The target is a bacterial RidA family protein.

Target sequence: MSRDIILPDSSRGAYDAFHFAPGVRVGDLVVLSGQIGTTASGQIPKDAAEEFRNAWNAVGAVLNAAGLNFDAIVEYTTFHVGLREHLATFMKVRDEFIQEPWPAWTAIGVSELAVPGARVEIRVMAKRGASLRGDT

Starting nanobody, numbered sequentially along the chain: QVQLVESGGGLVRPGGSLRLSCAASGSIGRLQVMGWYRQAPGKQRELVARISDKGSTNYADSVKGRFTISRDNAKNAVYLQMNSLKPEDTAVYYCNAFFNIRSWIDYWGQGTQVTVSS

Co-folded model of the target and the binder:
């Protein structure tokens, strides 16, 4: 089964420069690169909830480019700077995007992320047709 | 929010030189990578050169030794000095930039025509 990349034309420069794709599709499976919560001006918000919401919106953008939405998520892993401090806020924001049936989740604290000031990076695995019969 | 404005294109004879400029507008953070792509009629858009905010450069083989990319971090501006121009360099040149390794939204200028004609 061949691999397809999820790469809008507007993302060609970053793809060429850093040698990885926003997402990769193999059959029904879509694997996303980690997403962070920068603003439209390229900065990390001071408010953690705003950052977390931006990160989920970035996940949504890649899913939509693959023809999917949040209900296709089967697993996600989150990498946090200051995990225990921000986890409650992260979970509250996450619930704006994730609905039952709940996907698998791993949350890990790390000392830093590649982008200075980032508090979270969200990595998603999704599947076309992941919903059970009678899904949303 | 980010707008890239190119200038410096034009008509030049083979062997001549041009300098392209591109500046980002708006109150924005530092653009980690800026660069130039080009597209000739009937061809796919190809990388010409890119430069990071730390000064690391990458050039297409077809322009290496003839073109020099540079940037001014304070102005969020990038420049392309094109020397020893050939008819094969005729294309629309596009400025490109993005904020960081995790930003998947590139910014593109409208393009500036470079024509090398004997």
């Amino acid at each position: 089964m061949s691999r397809d990349i999820i790469l809008p034309d507007s993302s060609r420069g970053a793809y060429d420069a850093f040698h990885f794709a926003p997402g990769v599709r193999v059959g029904d499976l879509v694997v996303l690169s980690g997403q962070i919560g920068t603003t439209a001006s390229g900065q990390i918000p001071k408010d953690a909830a705003e950052e977390f919401r931006n990160a989920w919106n970035a996940v949504g953008a890649v899913l939509n480019a693959a023809g999917l939405n949040f209900d296709a998520i089967v697993e996600y892993t989150t990498f946090h700077v200051g995990l225990r401090e921000h986890l409650a806020t992260f979970m509250k924001v996450r619930d704006e995007f994730i609905q039952e049936p709940w996907p698998a989740w791993t949350a890990i604290g790390v000392s830093e992320l590649a982008v200075p000031g980032a508090r979270v990076e969200i990595r998603v695995m999704a599947k076309r047709g992941a919903s059970l019969r009678g899904d949303t | 929010q980010v707008q890239l404005v190119e200038s410096g294109g034009g008509l030049v004879r083979p062997g001549g030189s041009l300098r392209l400029s591109c500046a980002a507008s708006g109150s924005i953070g530092r653009l980690q990578v800026m660069g130039w792509y080009r597209q000739a009629p009937g061809k796919q858009r190809e990388l010409v050169a890119r430069i990071s905010d730390k000064g690391s450069t990458n050039y297409a083989d077809s322009v290496k030794g003839r073109f020099t990319i540079s940037r001014d971090n304070a102005k969020n501006a990038v420049y392309l000095q094109m020397n020893s121009l050939k008819p094969e360099d005729t294309a629309v040149y596009y400025c490109n930039a993005f904020f960081n390794i995790r930003s998947w939204i590139d910014y593109w200028g409208q393009g500036t025509q470079v024509t090398v004609s004997s």

All structures and binding effects described here are computed predictions, and none has been measured.

I101N+R102Y+S103N+W104H, all in CDR3, is predicted to strengthen binding greatly, and this mutant becomes the working design. Binder Ile101 lay against target Phe18 and Phe20. Asn101 moves to target Thr38, while Tyr102 takes over both phenylalanines and reaches Ala114, giving up the arginine's salt bridge to target Glu121. Binder Asn103 makes only glancing contact. His104 keeps the tryptophan's place against target Ala14, Tyr15, Phe20, Ala21 and Pro22 and its backbone hydrogen bond to Ser11, and adds a bond to the Phe20 backbone. Aromatic packing and the new bond may both help, but this mutant alone cannot apportion the credit.

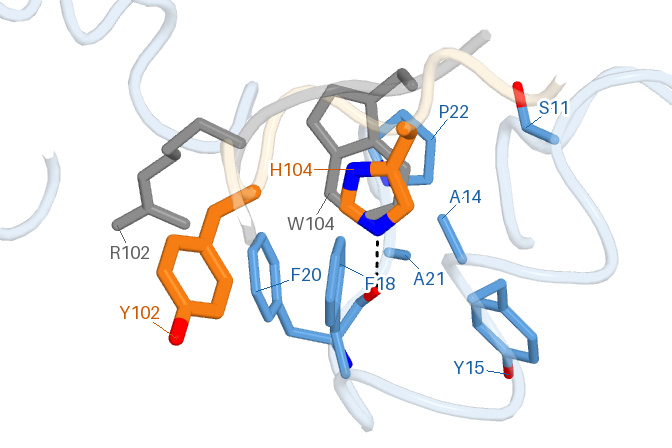
W104H and R102Y near target Tyr15, Phe18 and Phe20, with old side chains in gray, new ones in orange and target residues in blue. Dashes in these pictures mark polar contacts in a single prediction; a bond that most other predictions lack is treated as absent in the text.

With H104W, predicted affinity falls. The restored tryptophan covers much the same surface but lacks the hydrogen bond to the target's Phe20 backbone. This isolates a benefit of histidine, whose smaller ring probably places a polar nitrogen where that backbone can use it.

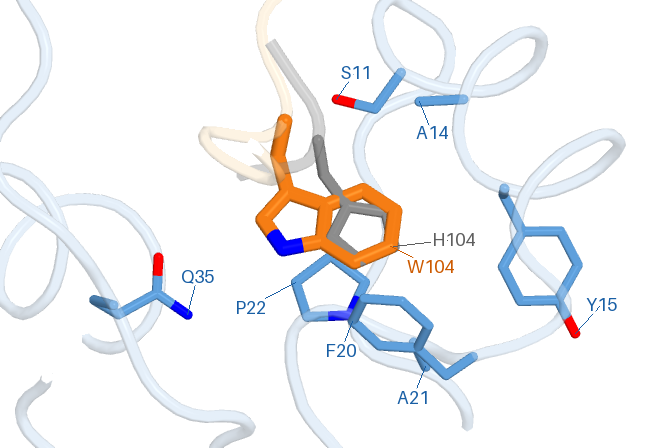
H104W beside target Ser11, Tyr15, Phe20 and Pro22.

In this model, H104S appears to leave the binder far worse at binding. Serine only grazes target Ser11 and Ala14, losing the histidine's packing and hydrogen bonds, and binder Tyr102 slips off target Phe18. Polarity alone is evidently not enough: the site seems to need a ring to fill it as well.

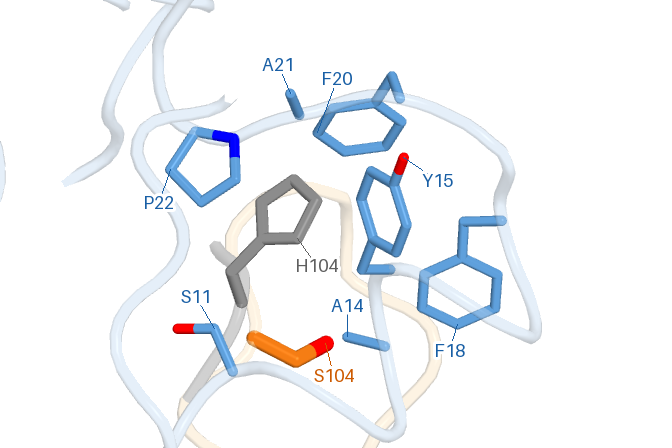
H104S with target Ser11, Ala14, Tyr15 and Phe20.

Versus the working design, V33F is predicted to bind about equally well. Val33, in the binder's CDR1, has no steady contact, whereas phenylalanine reaches target Phe18. Binder Phe98 and Tyr102 already pack against that ring, so another partner may add little. Valine stays.

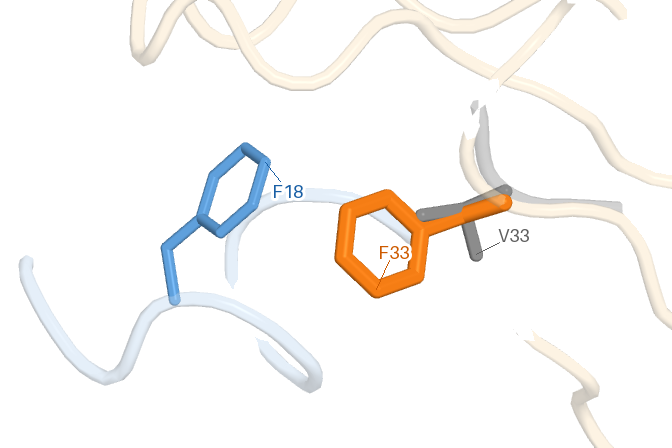
V33F next to target Phe18.

Q32D strengthens predicted binding and joins the working design. Neither glutamine nor aspartate at this CDR1 position touches the target steadily, although binder Asn101 now packs against target Val115. An indirect effect on loop shape or charge is possible, but the contacts do not establish the cause.

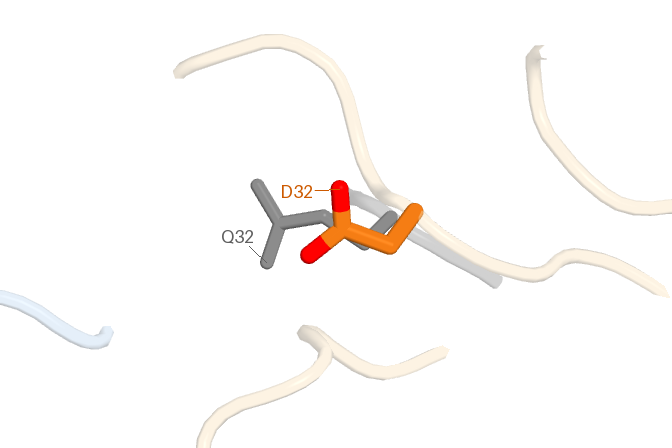
Q32D, with no target residue close enough to be drawn.

When the binder carries I28V+R50A+F98L+F99L, its computed affinity drops sharply. The model finds no reliable placement, so the new contacts are unknown. In the working design, binder Phe98 lies along the target helix at Gly13, Ala14, Ala17 and Phe18, Arg50 rests on Ala17, Phe99 covers Gly42, and Ile28 brushes Ser41. Shrinking all these side chains together probably removes too much packing surface.

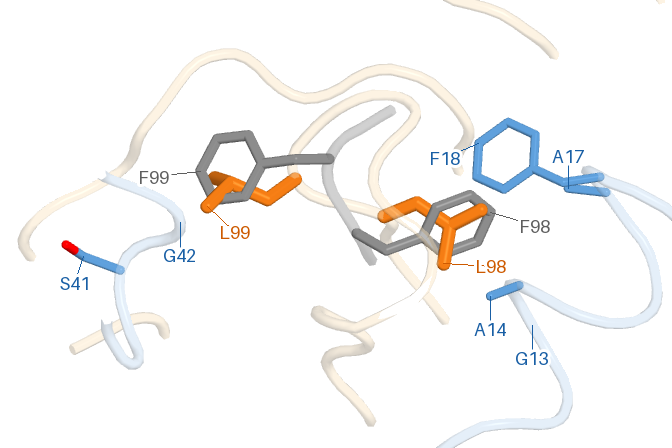
F98L and F99L with target Gly13, Ala14, Ala17, Phe18, Ser41 and Gly42.

I28V+N58K+N101I+H104F appears in the model to make a much poorer binder. Binder position 28 still only skims target Ser41, and position 58 remains out of steady contact. Ile101 packs against target Gly42 and Val115 but loses the asparagine's hydrogen bond to the Gly42 backbone. Phe104 occupies the histidine's site without bonding to the target's Phe20 backbone. Trading these polar contacts for nonpolar packing is a plausible cause, though neither exchange is tested alone.

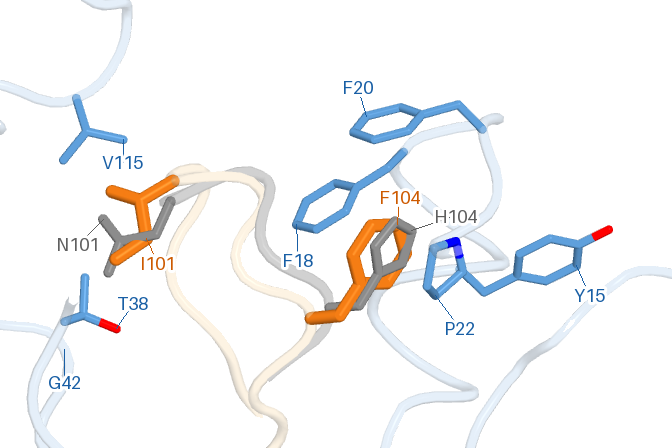
H104F and N101I near target Tyr15, Phe20, Gly42 and Val115.

Compared with the working design, R50Y+N96L+F98L+N101W is expected to bind far less well. Binder Tyr50 keeps the contact with target Ala17 and Leu96 settles against Gly13, but Leu98 no longer reaches Ala17. Trp101 leaves target Gly42 and Val115 for Phe18, Phe20 and Ala114, and binder Tyr102 loses both phenylalanines. The bulky indole seems to displace a neighbor from a patch that was already well covered.

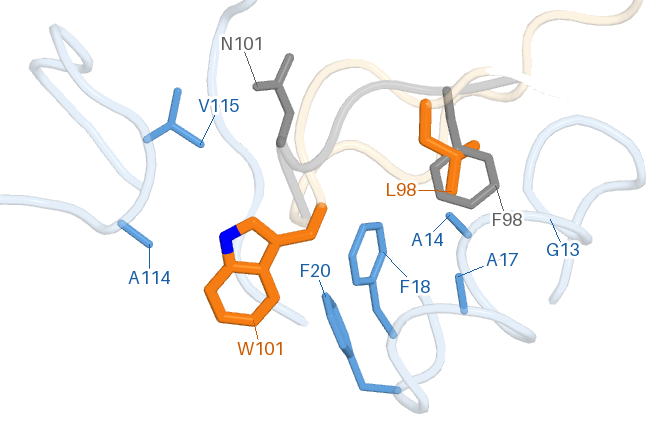
F98L and N101W with target Ala17, Phe18, Phe20 and Ala114.

V33F, now in the background containing Asp32, leaves predicted binding essentially unchanged. The binder's new ring again meets target Phe18, which valine does not, and again it is not kept. An added contact need not mean added affinity.

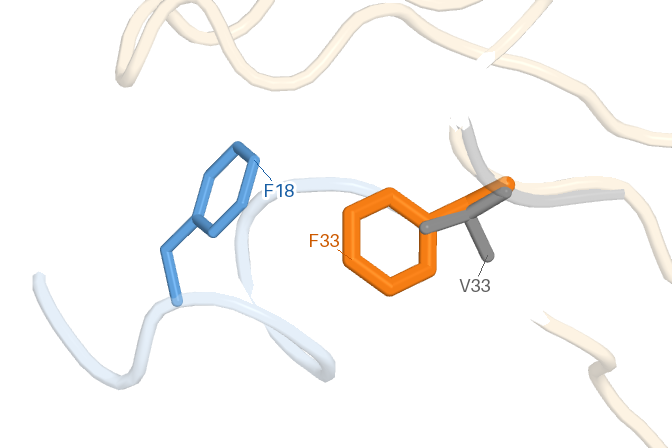
V33F beside target Phe18 in the Asp32 background.

With I28S+F98Y+F99K+H104F, modelled affinity falls steeply. The binder shifts on the target, bringing its framework residues Gln39 and Arg45 to target Asp9. Binder Tyr98 keeps target Ala17 and Phe18 but loses Gly13 and Ala14, Lys99 leaves Gly42, and Ser28 makes no steady contact. Phe104 abandons the histidine's site for target Phe18, Phe20 and Ala114. The new framework contacts apparently cannot make up for the disrupted CDR3 fit.

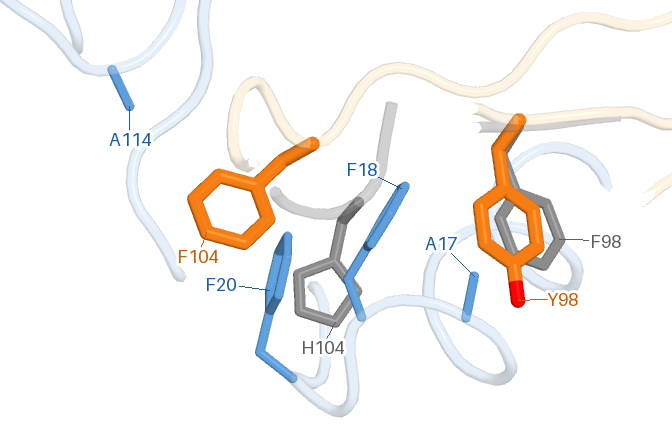
H104F and F98Y near target Ala17, Phe18, Phe20 and Ala114, with the old binder laid onto the new pose.

In this model, F98I appears to impair binding severely. Isoleucine still touches target Gly13, Ala14 and Phe18 but misses Ala17. Binder Asn101 also lets go of target Gly42 and Val115, and Tyr102 of Phe18, while Asn103 gains contacts with target Gln35 and Ile36. Since this is a single mutation, hydrophobicity alone clearly does not suffice at position 98. A flat phenyl ring probably suits the small glycine and alanines of the helix and steadies the rest of CDR3.

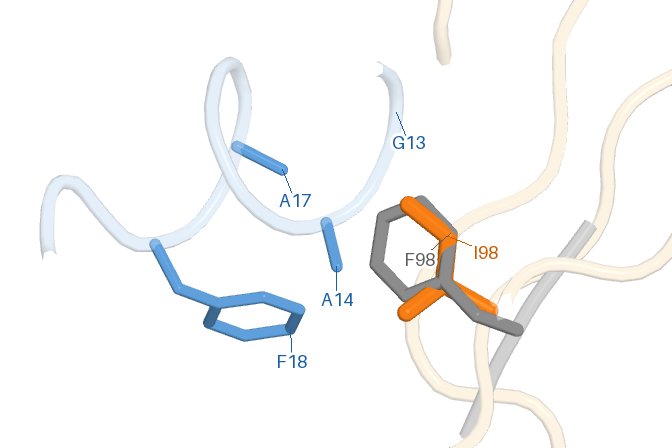
F98I against target Gly13, Ala14, Ala17 and Phe18.

Relative to the working design, K54D+N100H+N103S+H104F is predicted to bind much more weakly. Binder position 54 has no steady contact either way, and His100 packs on target Phe18, which asparagine only grazed. Ser103 loses the asparagine's hydrogen bond to target Thr38, and Phe104 again lacks the bond to the Phe20 backbone. Extra ring packing seems a poor exchange for these bonds, although the mutations cannot be judged separately.

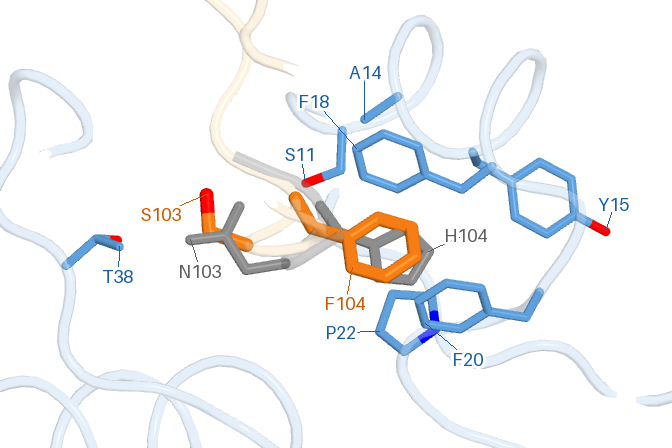
H104F and N103S with target Tyr15, Phe18, Phe20 and Thr38.

N96Y+N101R+D106T+Y107S greatly weakens predicted binding. No dependable complex emerges, leaving only the old contacts as a guide. Binder Asp106 hydrogen bonds to the backbone of target Gly13 and Ala14, Asn101 to that of Gly42, and Tyr107 to that of Ala40, while Asn96 sits at the edge of contact with Gly13. Backbone bonds demand precise geometry, and these changes in size and charge may disturb several at once.

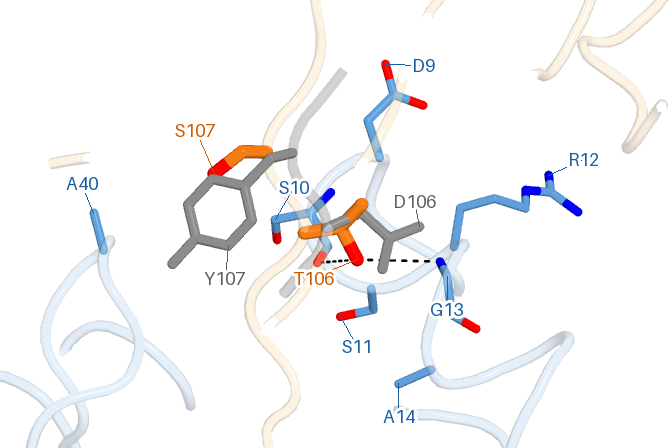
D106T and Y107S near target Ser10, Ser11, Gly13, Ala14 and Ala40.

On introducing S27Y+F99L+N100Y+Y102D, the expected affinity declines sharply. Binder Tyr27 merely skims target Ser41, as serine did, and Leu99 loosens the contact with Gly42. Tyr100 reaches target Phe18 and Ala114, but Asp102 leaves the aromatic patch for Ile36 and lies close to Glu121. Repulsion between the two carboxylates probably compounds the lost packing. Binder Asn101 and Asn103 also lose their bonds to target Gly42 and Thr38.

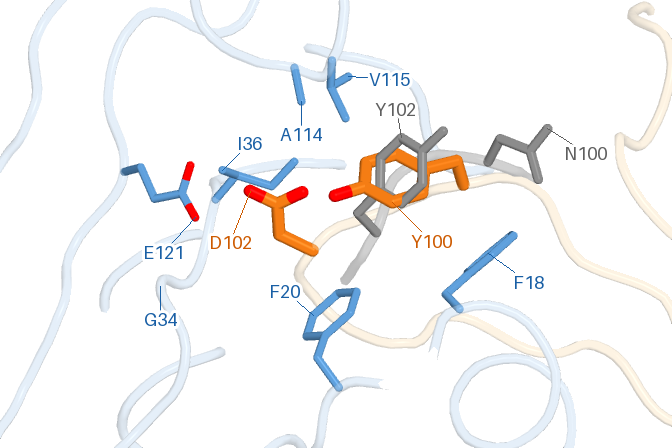
Y102D and N100Y near target Phe18, Phe20, Ile36, Ala114 and Glu121.

D106E appears in this model to leave the binder far less able to bind. The mutant cannot be placed with confidence, although it keeps the charge and adds only a methylene group. Binder Asp106 nestles against target Ser10, Ser11 and Gly13 and bonds to the backbone at the start of the helix, where exposed amide groups commonly welcome a carboxylate. Glutamate is probably too long to keep that arrangement.

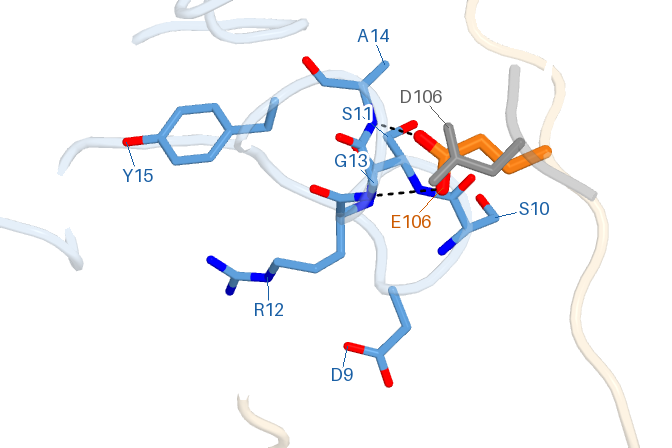
D106E beside target Ser10, Ser11, Gly13 and Ala14.

The best design overall is Q32D+I101N+R102Y+S103N+W104H. It has a confidently modelled interface and is predicted to bind far better than the starting nanobody.

Final sequence: QVQLVESGGGLVRPGGSLRLSCAASGSIGRLDVMGWYRQAPGKQRELVARISDKGSTNYADSVKGRFTISRDNAKNAVYLQMNSLKPEDTAVYYCNAFFNNYNHIDYWGQGTQVTVSS

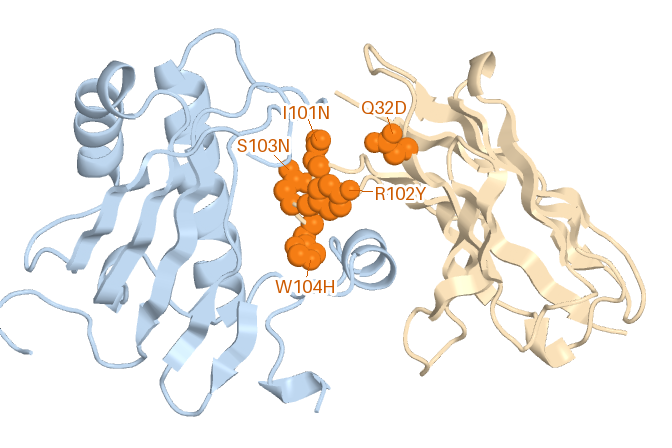
The final complex, with the target in pale blue, the binder in pale orange and the side chains that differ from the start as orange spheres.

For this target, the predictions favor a CDR3 that combines flat rings with well-placed hydrogen bonds to the target backbone. Single mutations give the firmest guidance: binder position 98 prefers phenylalanine against the Gly13–Phe18 helix, position 104 a compact polar ring, histidine, that fills the site by Tyr15 and Pro22 and bonds to Phe20, and position 106 a short acid, aspartate, at the start of the helix. Aspartate is also favored at binder position 32, for reasons that remain unclear.

Combined mutations give weaker support for binder Tyr102 over target Phe18 and Phe20, Phe99 over Gly42, and the polar Asn101, Asn103 and Tyr107 bonding to target Gly42, Thr38 and Ala40. Binder framework residues Tyr37 and Trp108, never varied, bond to target Asp16 and Ser10. The predictions argue against replacing the interface rings with smaller side chains, lengthening Asp106, exchanging hydrogen bonds for nonpolar bulk, or placing an acid near target Glu121, and they show no gain from adding a ring at binder position 33 to meet target Phe18.